# A helical minibinder for a carboxypeptidase regulatory-like domain

The target is a carboxypeptidase regulatory-like domain-containing protein from Anatilimnocola aggregata. Its site is a face of β-strands bordered by loops, which a 65-residue minibinder meets with its second and third helices. Nothing here has been made or assayed: all structures and binding outcomes are computed.

Target sequence: MYSRLAICVVLTWTTTIFSGCGNGVAQPEFATLHPVSGKLVRAGAPVAGGSLRFVPLSDQPEFNFNSIVEEDGSFRLTTVRTTDTRGERRPGAPAGEYSVIYYPVVVDQTVSNSEPVTLPQTVTIEANDNQIKLELPVDKPT

Starting binder: SEIEKILEKLSDEDLDRLEEILERILFRLMAAGGPGLEEIIQYINYILFIVRKVKRRRERERANQ

Co-folded model of the target and the binder:
Amino acid sequence: MYSRLAICVVLTWTTTIFSGCGNGVAQPEFATLHPVSGKLVRAGAPVAGGSLRFVPLSDQPEFNFNSIVEEDGSFRLTTVRTTDTRGERRPGAPAGEYSVIYYPVVVDQTVSNSEPVTLPQTVTIEANDNQIKLELPVDKPT
Amino acid sequence: SEIEKILEKLSDEDLDRLEEILERILFRLMAAGGPGLEEIIQYINYILFIVRKVKRRRERERANQ
């Protein structure tokens, strides 16, 4: 109904708008982003919930690279501008080497430790589709 | 949990808005990275986990009709 009219209006607008906009924006342009997805596991089992921060080894202060971990341990990495208050998320990340920090879910009433876990190995993101397996370290039994 | 019971009363639209707001806050806190933020981040992770759980359950229920 209205969606067909909206599609026509959007197509007309895109032709006109491209010629006139773009001054005064201070936001940095996104670099080329490559798809990044994967699974987070611990001792061979998926880790449900939490979030991931990918910290580039190269200096990229204008961008943040984050993901949420799903119930099945899957995640998809997104890039956000550091200064963007609207938080526009773009799927993927630039190619390069990253350190990974896991932020757990607080669900255990008997454990008060909420420290983030930095993974012991860095991750390399390639200029292609990336499917990455992340492994949390296994604590020693006492 | 009490949080899950509260979230189950929200409309689909309200759950979508809450998820978006919490994700935005979460990513900003993780980028700031200061000491003392870890507990807040983990509570936001918990709420997001429940929000997504409720949304997926509702999606399964609709698909089974």

Each trial alters the running best, which is initially the starting binder, and is compared with it.

## Helix 3 and the target's V106–P116 stretch

Trial 1 makes the change Q42A in helix 3, where the glutamine lies against target P104, V106 and S114 and hydrogen-bonds to the S114 backbone. The variant is predicted to bind better and becomes the running best. Alanine still touches V106 and S114, and its backbone now hydrogen-bonds to that of V106. A small side chain probably lets the main chains approach each other.

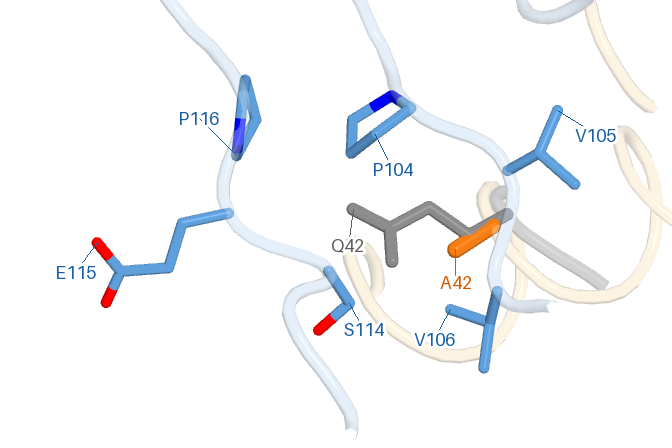
Q42A near target P104, V106 and S114, with the old side chain gray, the new one orange and target residues blue. Throughout, dashed lines are the polar contacts of just the one model drawn; a bond that most other predictions lack is treated as absent in the text.

A turn earlier, binder E38 rests on target P116. Trial 2 tests E38R, and predicted binding is about the same, so the change is not kept. Arginine retains P116 and forms a salt bridge with target E115. Its flexibility and the cost of shedding water may cancel that attraction.

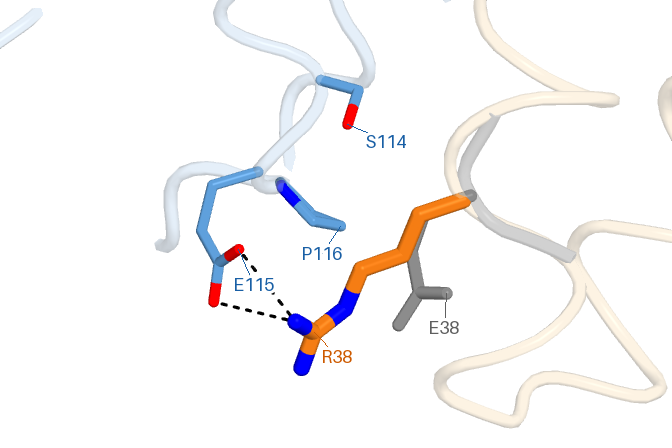
E38R beside target S114, E115 and P116, with the old binder laid onto the new pose.

## Across the central strands

Trial 3 combines E23P and N45R. Binder E23, in helix 2, touches target I68 and pairs with R89. Binder N45 nestles against target G50 and V105, hydrogen-bonding to S51 and the backbones of Y103 and P104. Predicted binding is far weaker, and no reliable pose emerges. Proline may disrupt the helix, and arginine may be too long for the asparagine's niche, but their effects cannot be separated.

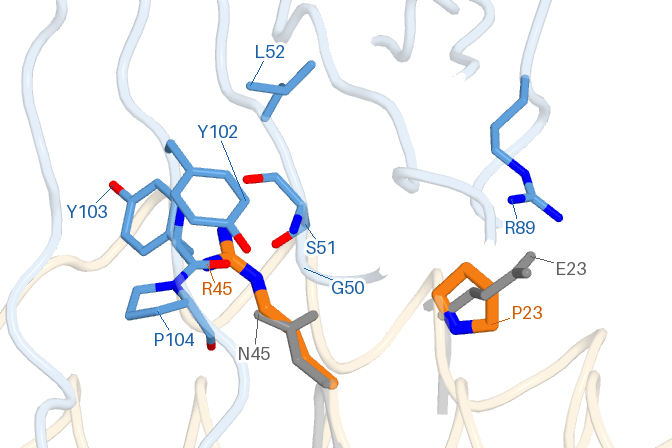
N45R and E23P laid onto the earlier pose, near target S51, R89, Y103 and P104.

Trial 4 pairs E23D, shortening the same partner of R89, with F49V, replacing a binder ring that covers target A48, G49 and E71. This variant is predicted to bind far worse, and its placement is uncertain. Both side chains lose reach and suit a helix less well, so either could be responsible.

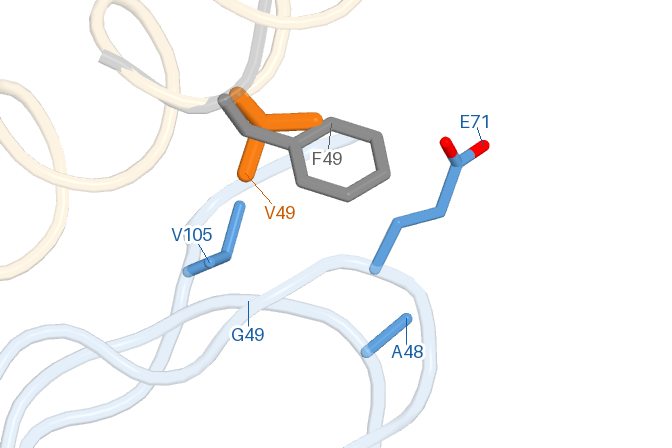
F49V laid onto the earlier pose, near target A48, G49, E71 and V105.

Trial 5 returns to the glutamate on target P116 with E38H. The change is predicted to stabilize the complex and is carried forward. Histidine keeps the P116 contact and hydrogen-bonds to E115, while binder R24 gains a hydrogen bond to the backbone of target R86. Since arginine brought no predicted gain, removing the negative charge seems insufficient. A compact ring may fit both neighbors better.

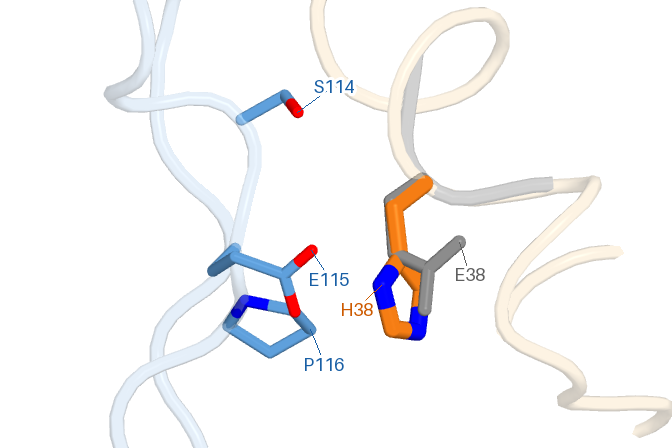
E38H beside target S114, E115 and P116, with the old binder laid onto the new pose.

In trial 6, M30R replaces a helix 2 methionine that lies across target S51, L52, R53 and Y103, with a backbone hydrogen bond to R53. It is predicted to diminish binding greatly, and the model finds no dependable arrangement. A positive charge probably sits badly in this sheltered patch beside R53.

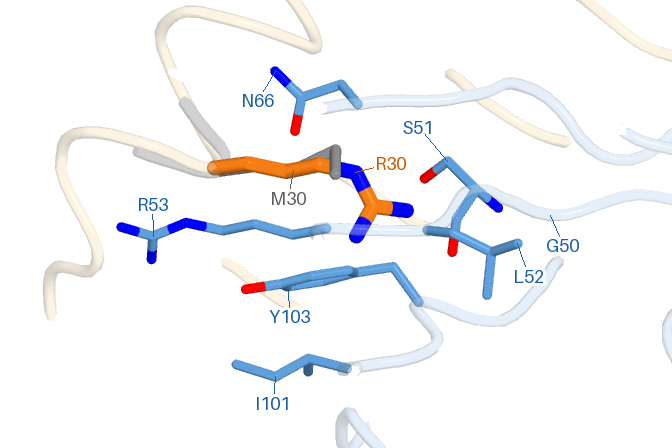
M30R laid onto the earlier pose, among target S51, L52, R53 and Y103.

Trial 7 applies N45S and F49Q, altering the asparagine bonded to target S51, Y103 and P104 and the ring over A48, G49 and E71. Together they are predicted to destabilize the complex severely. Serine touches only V105, and glutamine merely grazes A48, G49 and V105. Lost hydrogen bonds and lost ring packing may both contribute.

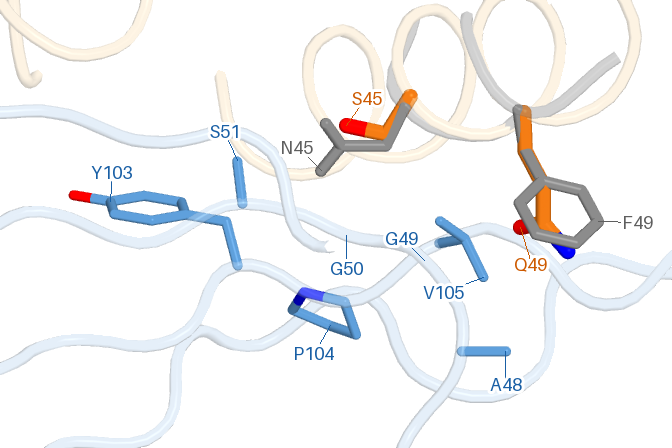
N45S and F49Q near target A48, G49, S51 and Y103 through V105.

Binder I41 leans on target Y103, and trial 8 enlarges it with I41F. Predicted binding is much weaker. Phenylalanine still meets Y103, but binder M30 loses S51, L52 and R53, suggesting that the ring crowds this region.

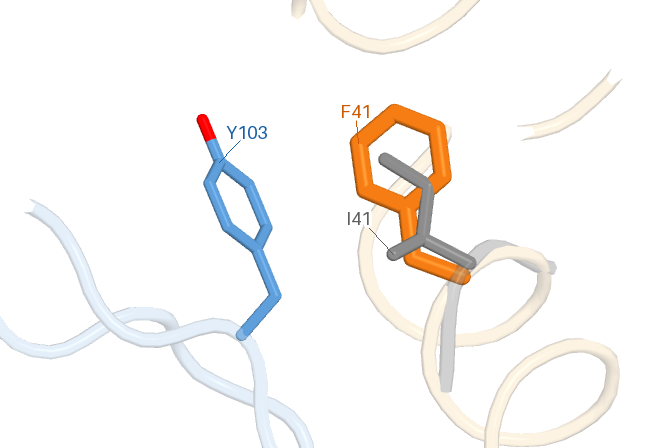
I41F beside target Y103.

## The flanks, from R89 to A48

Trial 9 introduces F27Q in helix 2, where the ring contacts target N66, S67, I68 and R89. Predicted binding hardly moves, and the running best stands. Glutamine exchanges those contacts for a hydrogen bond to N64, so the aromatic surface appears replaceable.

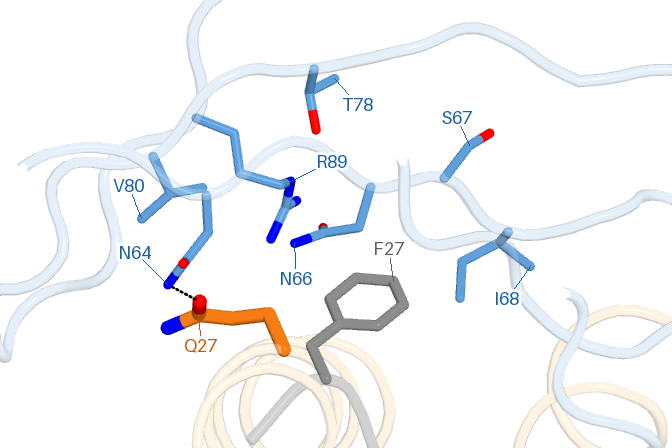
F27Q among target N64, N66, S67, I68 and R89.

In trial 10, F49Y adds a hydroxyl to the ring over target A48, G49 and E71. The variant is predicted to bind about as well and is set aside. Tyrosine covers the same residues, presumably because a flat ring is what suits the exposed backbone at a glycine.

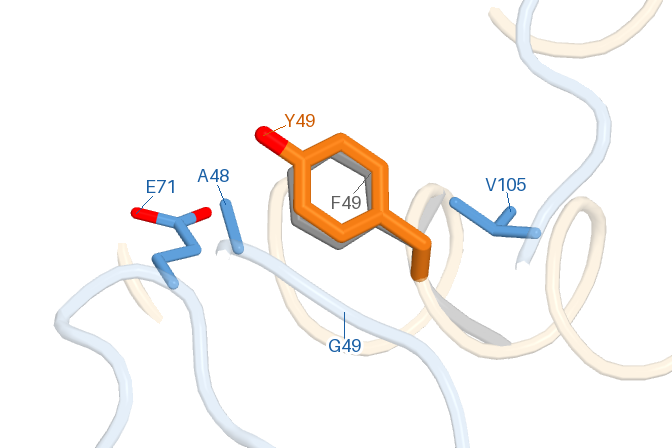
F49Y over target A48, G49 and E71.

Trial 11 makes F27E, again replacing the ring against target N66, S67, I68 and R89. This change is predicted to boost binding and joins the running best. Glutamate forms a salt bridge with R89. As with glutamine, binder M30 trades L52 for N66 and binder E23 leaves I68, so the charge is the likely difference.

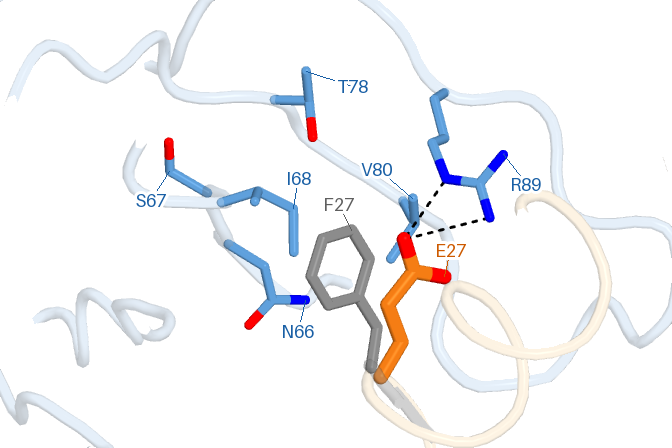
F27E near target N66, S67, I68 and R89.

## Helix 3 over Y103 and I68

Trial 12 combines I41P, at the residue against target Y103, with L48I, at a binder leucine that only brushes I68. The pair is predicted to bind worse and is dropped. The new isoleucine settles against I68, but proline scarcely reaches Y103 and P104, and binder H38 loses its hydrogen bond to E115. Proline may distort the helix, although neither change is tested alone.

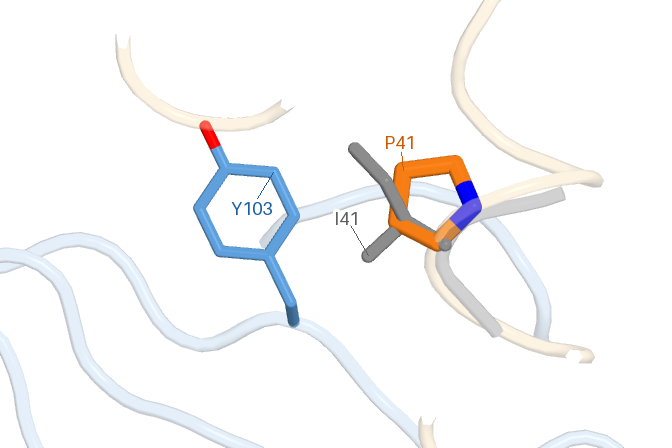
I41P beside target Y103.

Trial 13 retries I41F at the Y103 contact, now with E27 in the binder. Once more, predicted binding is far weaker. The ring touches Y103 and this time no other contacts are lost, so the contacts do not explain the result. Excess bulk remains plausible.

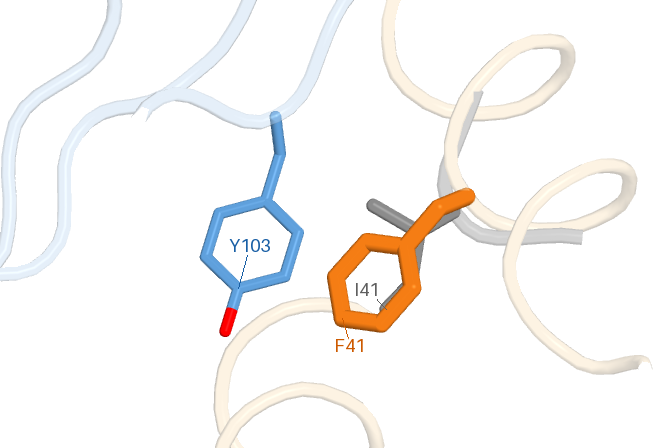
I41F next to target Y103, in the binder carrying E27.

## Around the rim

Binder E20 forms a salt bridge with target R89, and trial 14 makes E20P. Predicted binding is essentially unchanged, and the glutamate stays. Proline makes no lasting target contact, but binder E23 and E27 still pair with R89 and may make up for it.

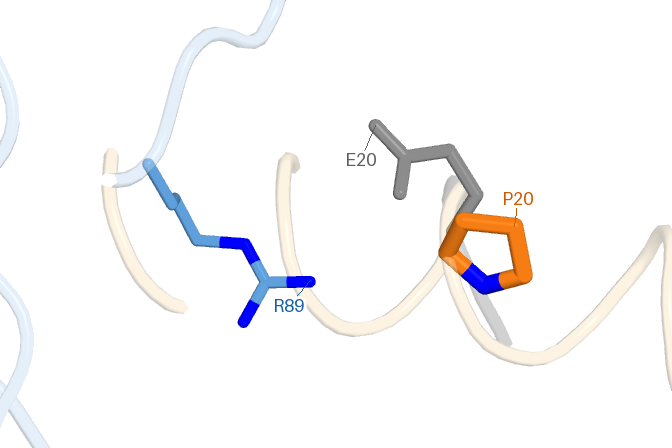
E20P near target R89.

Trial 15 tests L37Y at a helix 3 position with no persistent target contact. The change is predicted to leave binding much as it was and is not adopted. Tyrosine also stays clear of the target, which probably explains the indifference.

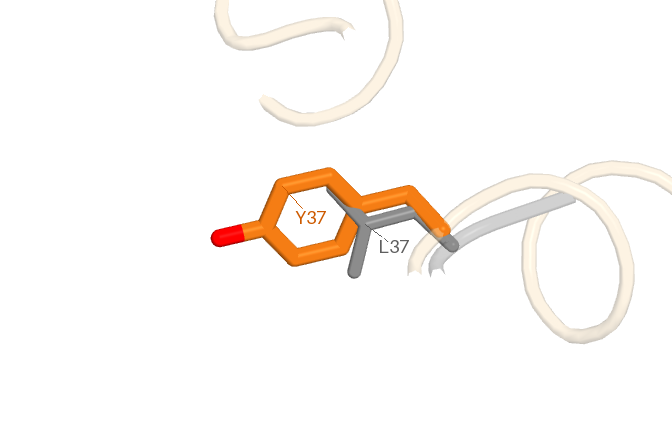
L37Y, with no target residue close enough to be drawn.

In trial 16, E39N replaces a binder glutamate that just skims target S114. Predicted binding is similar, so E39 remains. Asparagine hydrogen-bonds to S114, and binder R24 to the backbone of target G87, but such peripheral bonds may do little more than replace bonds to water.

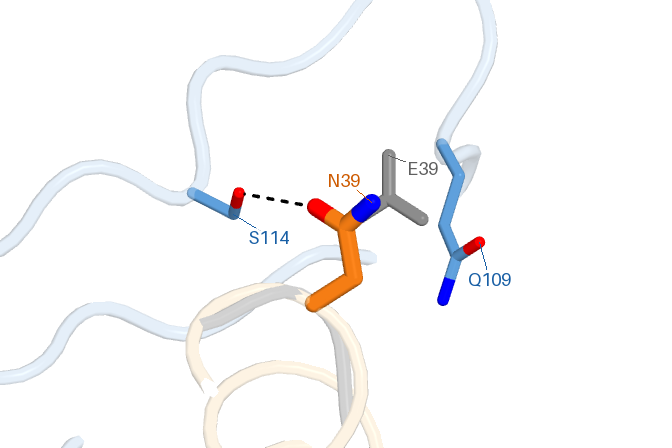
E39N near target Q109 and S114.

Trial 17 combines E23Q, at a glutamate paired with target R89, and Y46L, at a tyrosine lying along target V105, V106 and V107. Predicted binding is stronger, and both changes are kept. Glutamine rests against I68 and R89, leucine contacts only V105, and binder E27 now reaches N66. Less acidic crowding around R89 or a neater fit against V105 could help, but neither change can be credited alone.

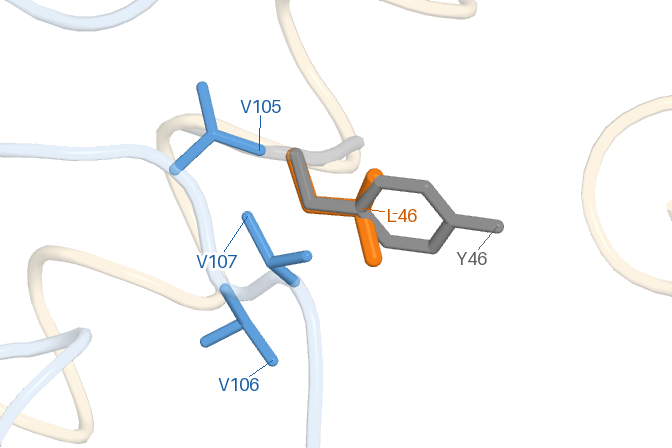
Y46L beside target V105, V106 and V107.

Trial 18 makes L29K at a helix 2 residue that does not regularly meet the target. The variant is predicted to bind comparably, and the running best is retained. Lysine finds no target partner either, and a new contact between binder L26 and target S51 apparently adds little.

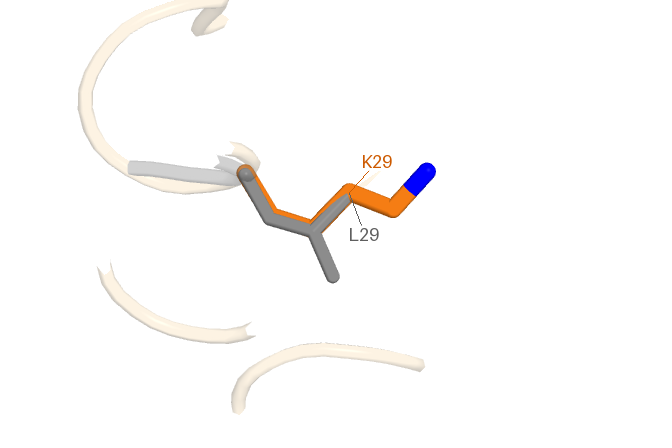
L29K, with no target residue near enough to be shown.

## The whole interface

The best design overall comes from trial 17 and carries E23Q, F27E, E38H, Q42A and Y46L. It is predicted to bind far better than the starting binder, with a confidently modelled interface.

Final binder: SEIEKILEKLSDEDLDRLEEILQRILERLMAAGGPGLHEIIAYINLILFIVRKVKRRRERERANQ

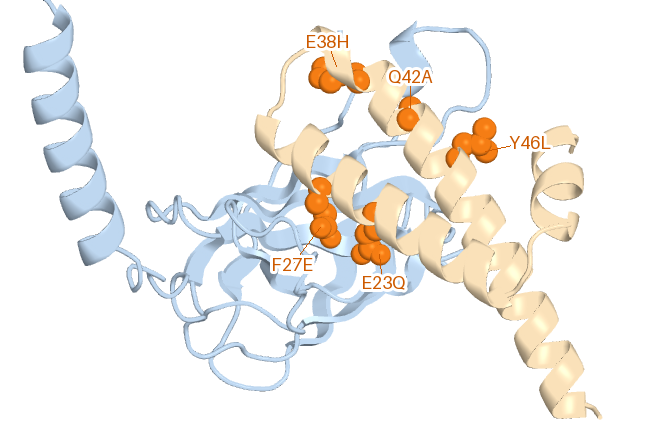
The final complex, with the target pale blue, the binder pale orange and side chains that differ from the start as orange spheres.

At the center, the predictions favor keeping binder M30 and I41, moderately sized nonpolar side chains against target Y103. They also support N45, hydrogen-bonded to target S51 and the nearby backbone, and an aromatic ring at binder position 49, though the unfavorable changes at these two positions all came in pairs. Binder R52 and R56 pair with the acidic patch at target E70 and E71, but were never varied.

Toward the edges, the predictions favor a small residue at binder position 42 against target V106, histidine at 38 beside E115 and P116, and glutamate at 27 facing R89. Binder Q23 and L46 are favored together. Changes at 20, 29, 37 and 39 make little predicted difference. The predictions argue against arginine at 30 and phenylalanine at 41 and, less certainly, against proline at 23 or 41 and giving up the asparagine at 45 or the ring at 49.